Reshaping an antibody against toxin Doc

The binder, an antibody Fv, covers a surface of the bacterial toxin Doc where the two ends of the chain meet, mixing charged side chains, hydrophobic patches and exposed backbone.

Target: MRCVAWRSEWRKRAALDLPQRLRVVHKLQLDELGGQEGVRDEGLLDSALQRPRNQWAYAQADPAMMAAVYAHGIAKNHPFIDGNKRTAGVVCDTFLALNGFLVEASNNEWYEAVLGLAAGEVSDQQFAQWLRDHLVESAR

Starting design: VH: EVKLLESGPGLVAPSESLSITCTISGFELTHYRVSWIRQPPGKGLEWLGVIWPNGDTYFNSLFKSRLSITRDNSKSQVFLEMDSLQTDDTAMYYCAKGRIYNPGQYWGQGTSVTVSS VL: EIVMTQSPKFMSTSIGDRVNITCKATQNVNNYVTWYQQKPGQSPQALIFLATRRHTGVPARFTGSGSGTDFTLTINNVKSEDLADYFCLQHFDAQLTFGSGTKLEIK

In silico complex, binder last:
Amino acid sequence: MRCVAWRSEWRKRAALDLPQRLRVVHKLQLDELGGQEGVRDEGLLDSALQRPRNQWAYAQADPAMMAAVYAHGIAKNHPFIDGNKRTAGVVCDTFLALNGFLVEASNNEWYEAVLGLAAGEVSDQQFAQWLRDHLVESAR
Amino acid sequence: EVKLLESGPGLVAPSESLSITCTISGFELTHYRVSWIRQPPGKGLEWLGVIWPNGDTYFNSLFKSRLSITRDNSKSQVFLEMDSLQTDDTAMYYCAKGRIYNPGQYWGQGTSVTVSS
Amino acid sequence: EIVMTQSPKFMSTSIGDRVNITCKATQNVNNYVTWYQQKPGQSPQALIFLATRRHTGVPARFTGSGSGTDFTLTINNVKSEDLADYFCLQHFDAQLTFGSGTKLEIK
């Protein structure tokens, strides 16, 4: 889907695929890096995943802002027992990848951006702006 | 450092075709869109079209029937083809590197094309 | 097609002045507006993206404002090197359109 004129179809696909992909990615991170897997609160997870859909309804949403709201929801709501900060970064990347985008940044830059969001030092609007400065298209 | 360089024929006879190559260095073409823009002498900028990393293209509807844009990521090149040139196609032709939120981050120096008998 | 109506077409100003250049879109383009500077004999250079964000290296005296349909490029404390043509561009849809341009002259 094209970013300059977002089509409504990507919103439907991202919303349907993301919850299942997120659970898989969360488990893979824990298998590699450790921690207790599982969802601590299904209601908080559902809330975090619904926020970007609500944001889109206000016609101000773009791919970066939606990715930021997903990441912020996971980082703030803590729906998983462990790995919420890492999962916030991965949900951001996963949403963007489903929509044909990549974040062009070094691993350290990416880590610091996600950490700032998770620590509450950077708002989701500020994180979205950081994404807009670093977003490129995938050559799929 | 990022560089784009247009290379074209300079002079084209009316009704013939134009072919311009944009050669890119200082970044990986694979992840960036490349736009083509022209500027007739003493006039403003006219967007012609864009090619995305995945090869998808969009063209200015006024020129769509005459334009083709292709890319070769391995050669770091993007190509503009325009058919059936007329004298009012005389212009400076530019390529520009862009991203989703900034479609013209860096521009080439342009190549002059004159359409004349 | 979204038309960007840019004004003024010409402006003559003095060093130190404040200059406003406007673009008006025929429909909502959110904040998908970029501004370019083209100095004599040069290709265009990026100034502002997303209506308000300065490109790397652009002096703070250049500011962009607006959203929706009305956009302004402001040059505070004009300097002699600001002699150029200025263009807005919308990229809200796939049919990108430039404003007609503003020629800024320094007295």

All structures and binding changes here are computed, and none is confirmed by measurement. Numbering runs sequentially along each chain, not by an antibody scheme. Binder residues are marked heavy or light, and unmarked residues are the target's. Each variant is built on and compared with the reference, the best design so far.

1. Problem: If built, would a variant with heavy N54D, heavy R99L and light R53A beat the starting design? Solution: Probably not; it is predicted to fall short, with no reliable pose. In the reference, heavy R99 in CDR-H3 hydrogen-bonds to the D133 backbone, light R53 in CDR-L2 engages Q129 and the D133 side chain, and heavy N54 is peripheral. Leucine and alanine cannot supply those polar bonds, a plausible cost.

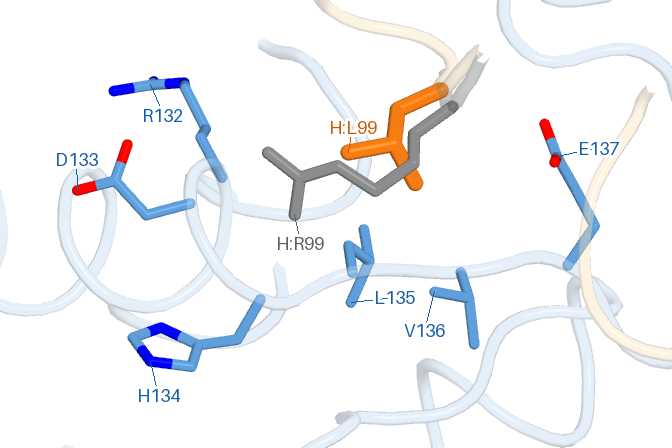
Heavy R99L near R132 and D133, overlaid on the earlier pose, with the old side chain gray, the new orange and target residues blue. Throughout, dashed lines are the polar contacts of just the one model drawn; the discussion ignores those that don't recur across predictions.

2. Problem: Could you check whether light F92D makes a better binder? Solution: Yes, it is predicted to, and it becomes the reference. The CDR-L3 phenylalanine only grazes V4, whereas aspartate forms a salt bridge with R7, suggesting that this spot suits an acid. Heavy W52 also gains a hydrogen bond to E137.

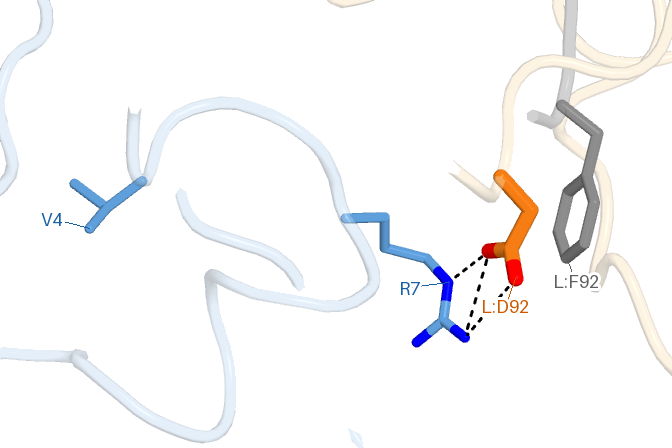
Light F92D with V4 and R7.

3. Problem: Is the variant with heavy W52M, N54I and D56Y an improvement? Solution: No, it is a large predicted step backward, and its placement is uncertain. In the reference's CDR-H2, heavy W52 lies against C3 and W6 and bonds to E137, heavy N54 rests on A139, and heavy D56 hardly participates. Losing the broad indole ring may matter, though no substitution is isolated.

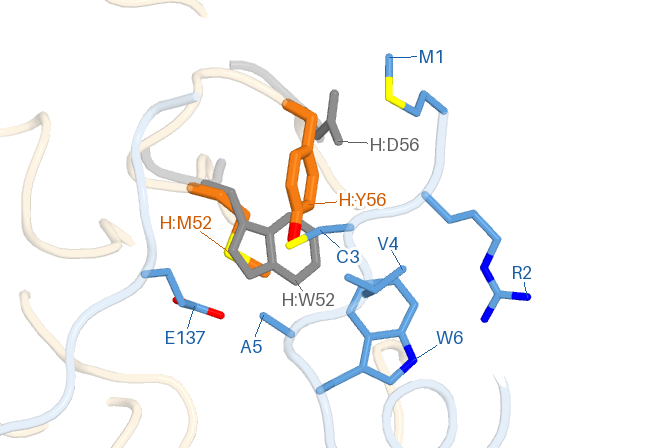
Heavy W52M and D56Y near R2, W6 and E137, overlaid on the earlier pose.

4. Problem: Is binding lost with heavy Y32R, heavy R99F and light D92T? Solution: Yes, predicted binding declines sharply, leaving no dependable pose. The substitutions remove heavy Y32's hydroxyl, which bonds to E104, heavy R99's links to E104 and D133, and light D92's charge pairing with R7. Any of these losses could contribute.

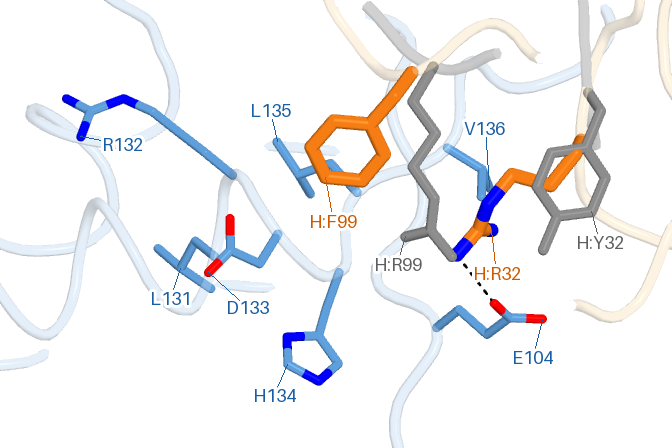
Heavy R99F and Y32R with E104 and D133.

5. Problem: Should I worry about heavy I100L, light Y32F and light D93E? Solution: No, they are expected to enhance binding, and all are carried forward. Heavy L100 keeps the contact with F101, trades A5 for P63 and bonds through its backbone to E137, so leucine may fit this hydrophobic patch better. The ring at light 32 moves from R7 to W6, while neither acid at light 93 makes steady contact. Elsewhere, heavy D56 pairs with R2 and heavy W52 loses its E137 bond.

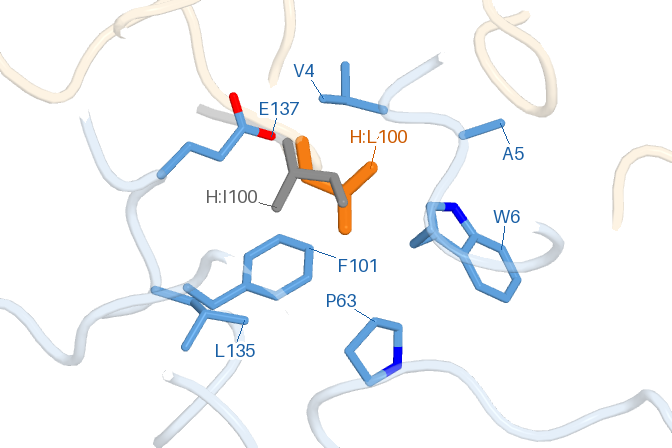
Heavy I100L with P63, F101 and E137.

6. Problem: Is it true that heavy Y32L would leave binding unaffected? Solution: No, predicted binding drops. This CDR-H1 tyrosine bonds to E104 and leans on V136, while leucine, shorter and without a hydroxyl, holds neither. The pose shifts and heavy H31 loses its bonds to E137. New salt bridges from heavy K97 and R99 to E104 apparently do not compensate.

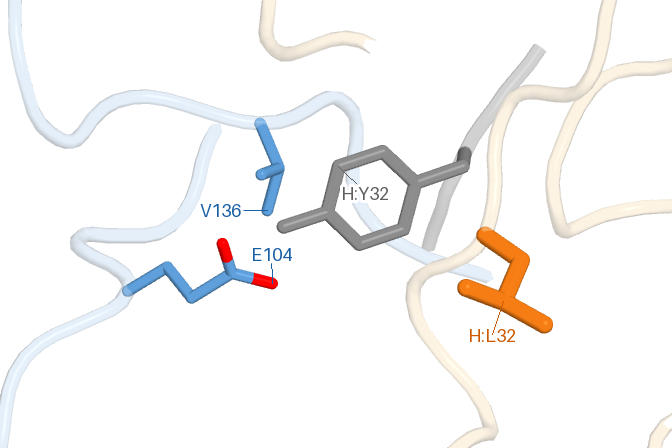
Heavy Y32L with E104 and V136.

7. Problem: Would a variant with heavy R33Y, light L50S and light Q95P outdo the reference? Solution: Most likely yes, by prediction, and it takes over as the reference. Heavy 33 exchanges a salt bridge with E137 for packing against it, light 50 loosens its contact with R132, and light 95 stays off the target. Heavy V50 and W52 gain contact with W6, which may outweigh losing both that bridge and the one from heavy D56 to R2.

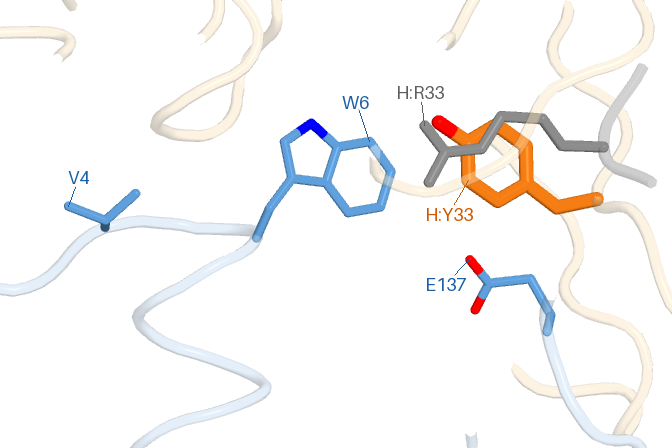
Heavy R33Y with W6 and E137.

8. Problem: Could you tell me whether heavy R99N, heavy L100F and light H91N give a better binder? Solution: No, a much poorer one is predicted, without a trustworthy pose. Heavy R99 reaches the backbone of R132, D133 and L135, a span asparagine is probably too short to cover. Phenylalanine may crowd heavy L100's place among W6, P63 and F101. Light H91 only brushes W6 in the reference.

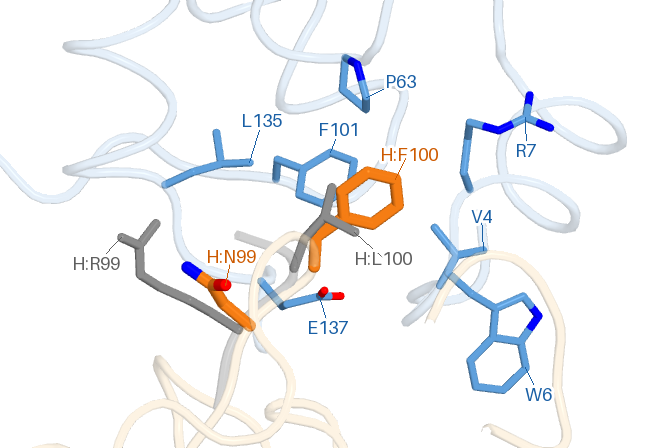
Heavy L100F and R99N with W6, P63, F101 and L135.

9. Problem: Do heavy Y33D, light N28A and light F49Y improve on the reference? Solution: No, they are a major predicted setback, and no pose is convincing. Heavy Y33 sits against E137, where aspartate would plausibly be repelled. Light N28 and the framework residue light F49 have little or no target contact, although their effects cannot be separated out.

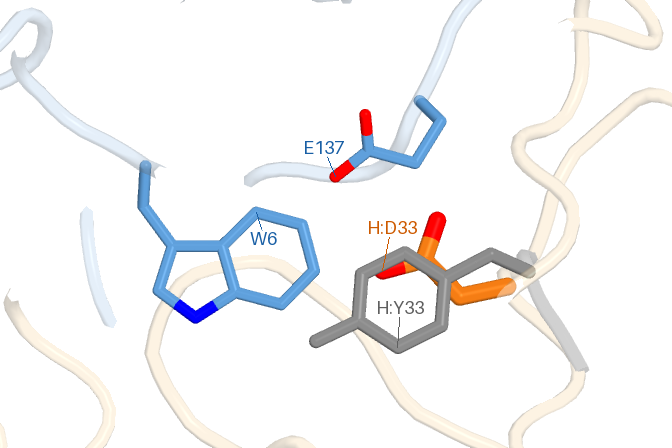
Heavy Y33D near W6 and E137, overlaid on the earlier pose.

10. Problem: Does light E93K cost any binding? Solution: Yes, computed binding falls steeply and the pose becomes uncertain. Light E93 merely skims W6, so its contacts do not explain this. Lysine may be unwelcome near the target's arginine-bearing N-terminal segment.

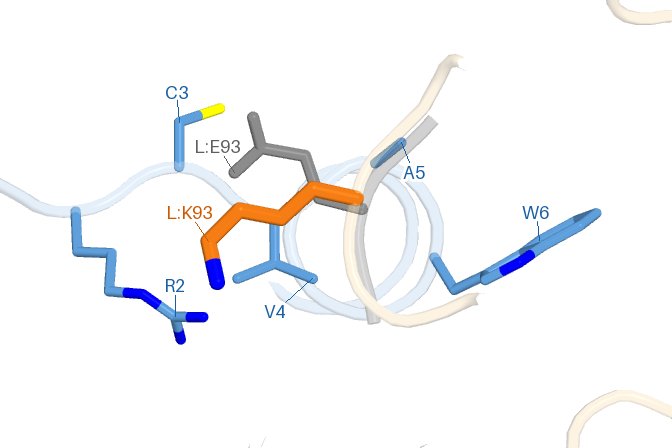
Light E93K near R2 through W6, overlaid on the earlier pose.

11. Problem: Are heavy Y32W, heavy W52R and light N28D cause for concern? Solution: Yes, binding is predicted to worsen greatly, with no credible pose. Heavy 32 gives up the hydroxyl that bonds to E104, and heavy 52 replaces a ring lying on W6 and E137 with a flexible, charged side chain. Either could hurt, while light N28 has no steady contact to lose.

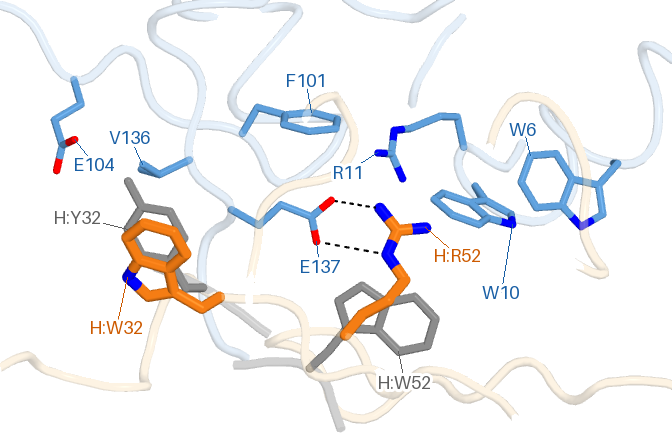
Heavy W52R and Y32W with W6, E104 and E137.

12. Problem: Would binding stay the same with heavy E28S, heavy Y58N and light H91Y? Solution: No, predicted binding rises, making this the reference. Light 91 goes from grazing W6 to hydrogen-bonding with it through the binder's backbone, while the two heavy positions make little or no contact. Heavy Y101 gains F101, light N31 gains Q129 and light F32 gains R132, as heavy H31 releases V136 and E137. The benefit may come from this broader resettling.

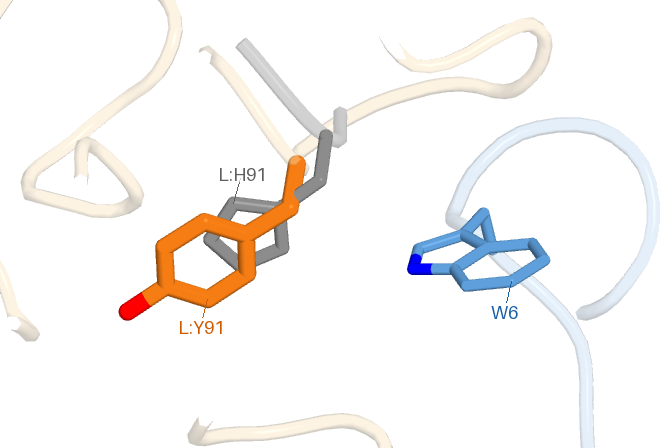
Light H91Y with W6.

13. Problem: If made, would a variant with heavy Y101D, light R53F and light D92R beat the reference? Solution: Probably not; it is predicted to fall far short and lacks a reliable pose. Heavy Y101 bonds to D62 and the A64 backbone while touching F101, R132 and L135. Aspartate there would face acidic D62, and arginine at light 92 would face R7, so repulsion is plausible. Light 53 also loses the charge that pairs with D133.

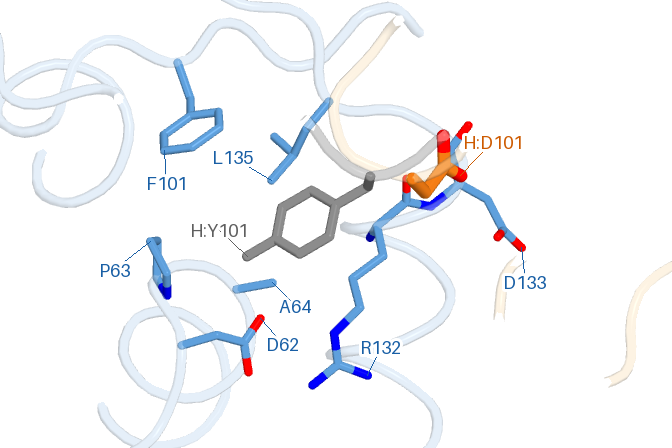
Heavy Y101D near D62, A64 and R132, overlaid on the earlier pose.

14. Problem: Could you check whether heavy H31R, light R53L and light D92N make the better binder? Solution: No, the modelled binder is much poorer. Heavy 31, previously marginal, gains a salt bridge with E104. However, light L53 keeps only the Q129 contact and drops D133, light N92 loses R7, and neighboring light Y91 and E93 let go of W6 and R7. Asparagine resembles aspartate in shape, so the missing charge may matter.

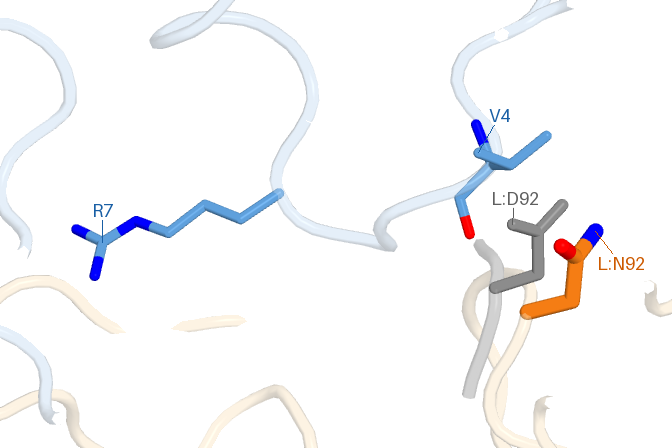
Light D92N with V4 and R7.

15. Problem: Is the variant with heavy P53K, light F32V and light L96S an improvement? Solution: No, it is predicted to be a long step backward, with its pose unresolved. In the reference, heavy P53 rests on E137 and A139, light F32 on D62 and R132, and light L96 on W6. Flexible lysine and the smaller valine and serine probably fit these surfaces less closely.

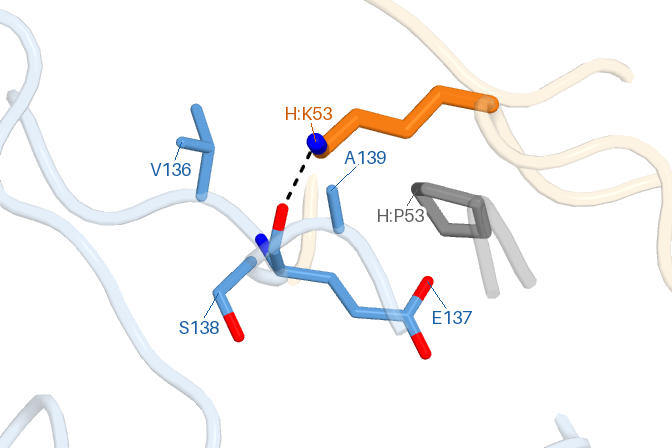
Heavy P53K with E137 and A139.

The best design is variant 12, predicted to bind far better than the start, with a confidently modelled interface. It carries heavy E28S, R33Y, Y58N and I100L, and light Y32F, L50S, H91Y, F92D, D93E and Q95P.

Final design: VH: EVKLLESGPGLVAPSESLSITCTISGFSLTHYYVSWIRQPPGKGLEWLGVIWPNGDTNFNSLFKSRLSITRDNSKSQVFLEMDSLQTDDTAMYYCAKGRLYNPGQYWGQGTSVTVSS VL: EIVMTQSPKFMSTSIGDRVNITCKATQNVNNFVTWYQQKPGQSPQALIFSATRRHTGVPARFTGSGSGTDFTLTINNVKSEDLADYFCLQYDEAPLTFGSGTKLEIK

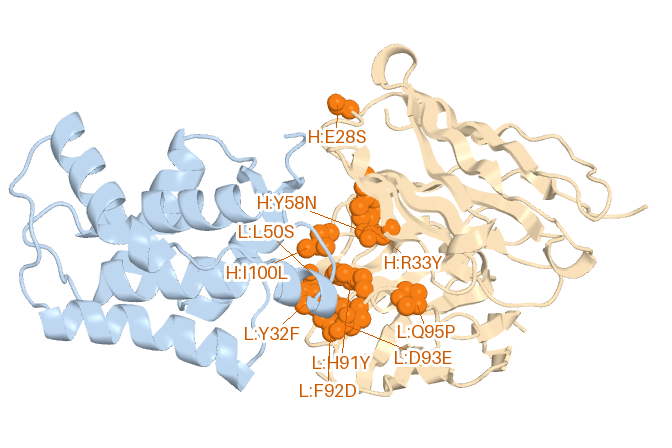
The final complex, with the target pale blue, the binder pale orange and side chains that differ from the start as orange spheres.

The predictions favor surrounding W6 with aromatic and aliphatic side chains, including heavy Y33, W52 and L100 and light L96. They favor acids at light 92 and 93 beside R7 and S8, and arginines at heavy 99 for the backbone around D133 and at light 53 for its side chain. Tyrosines suit heavy 32, facing E104, and heavy 101, facing D62 and A64, where each combines packing with hydrogen bonding.

The clearest things to avoid, each tested alone, are leucine at heavy 32 and lysine at light 93. Grouped substitutions also argue, less directly, against removing those arginines or light D92, replacing heavy W52, shrinking the packing residues, or placing acids against E137 or D62.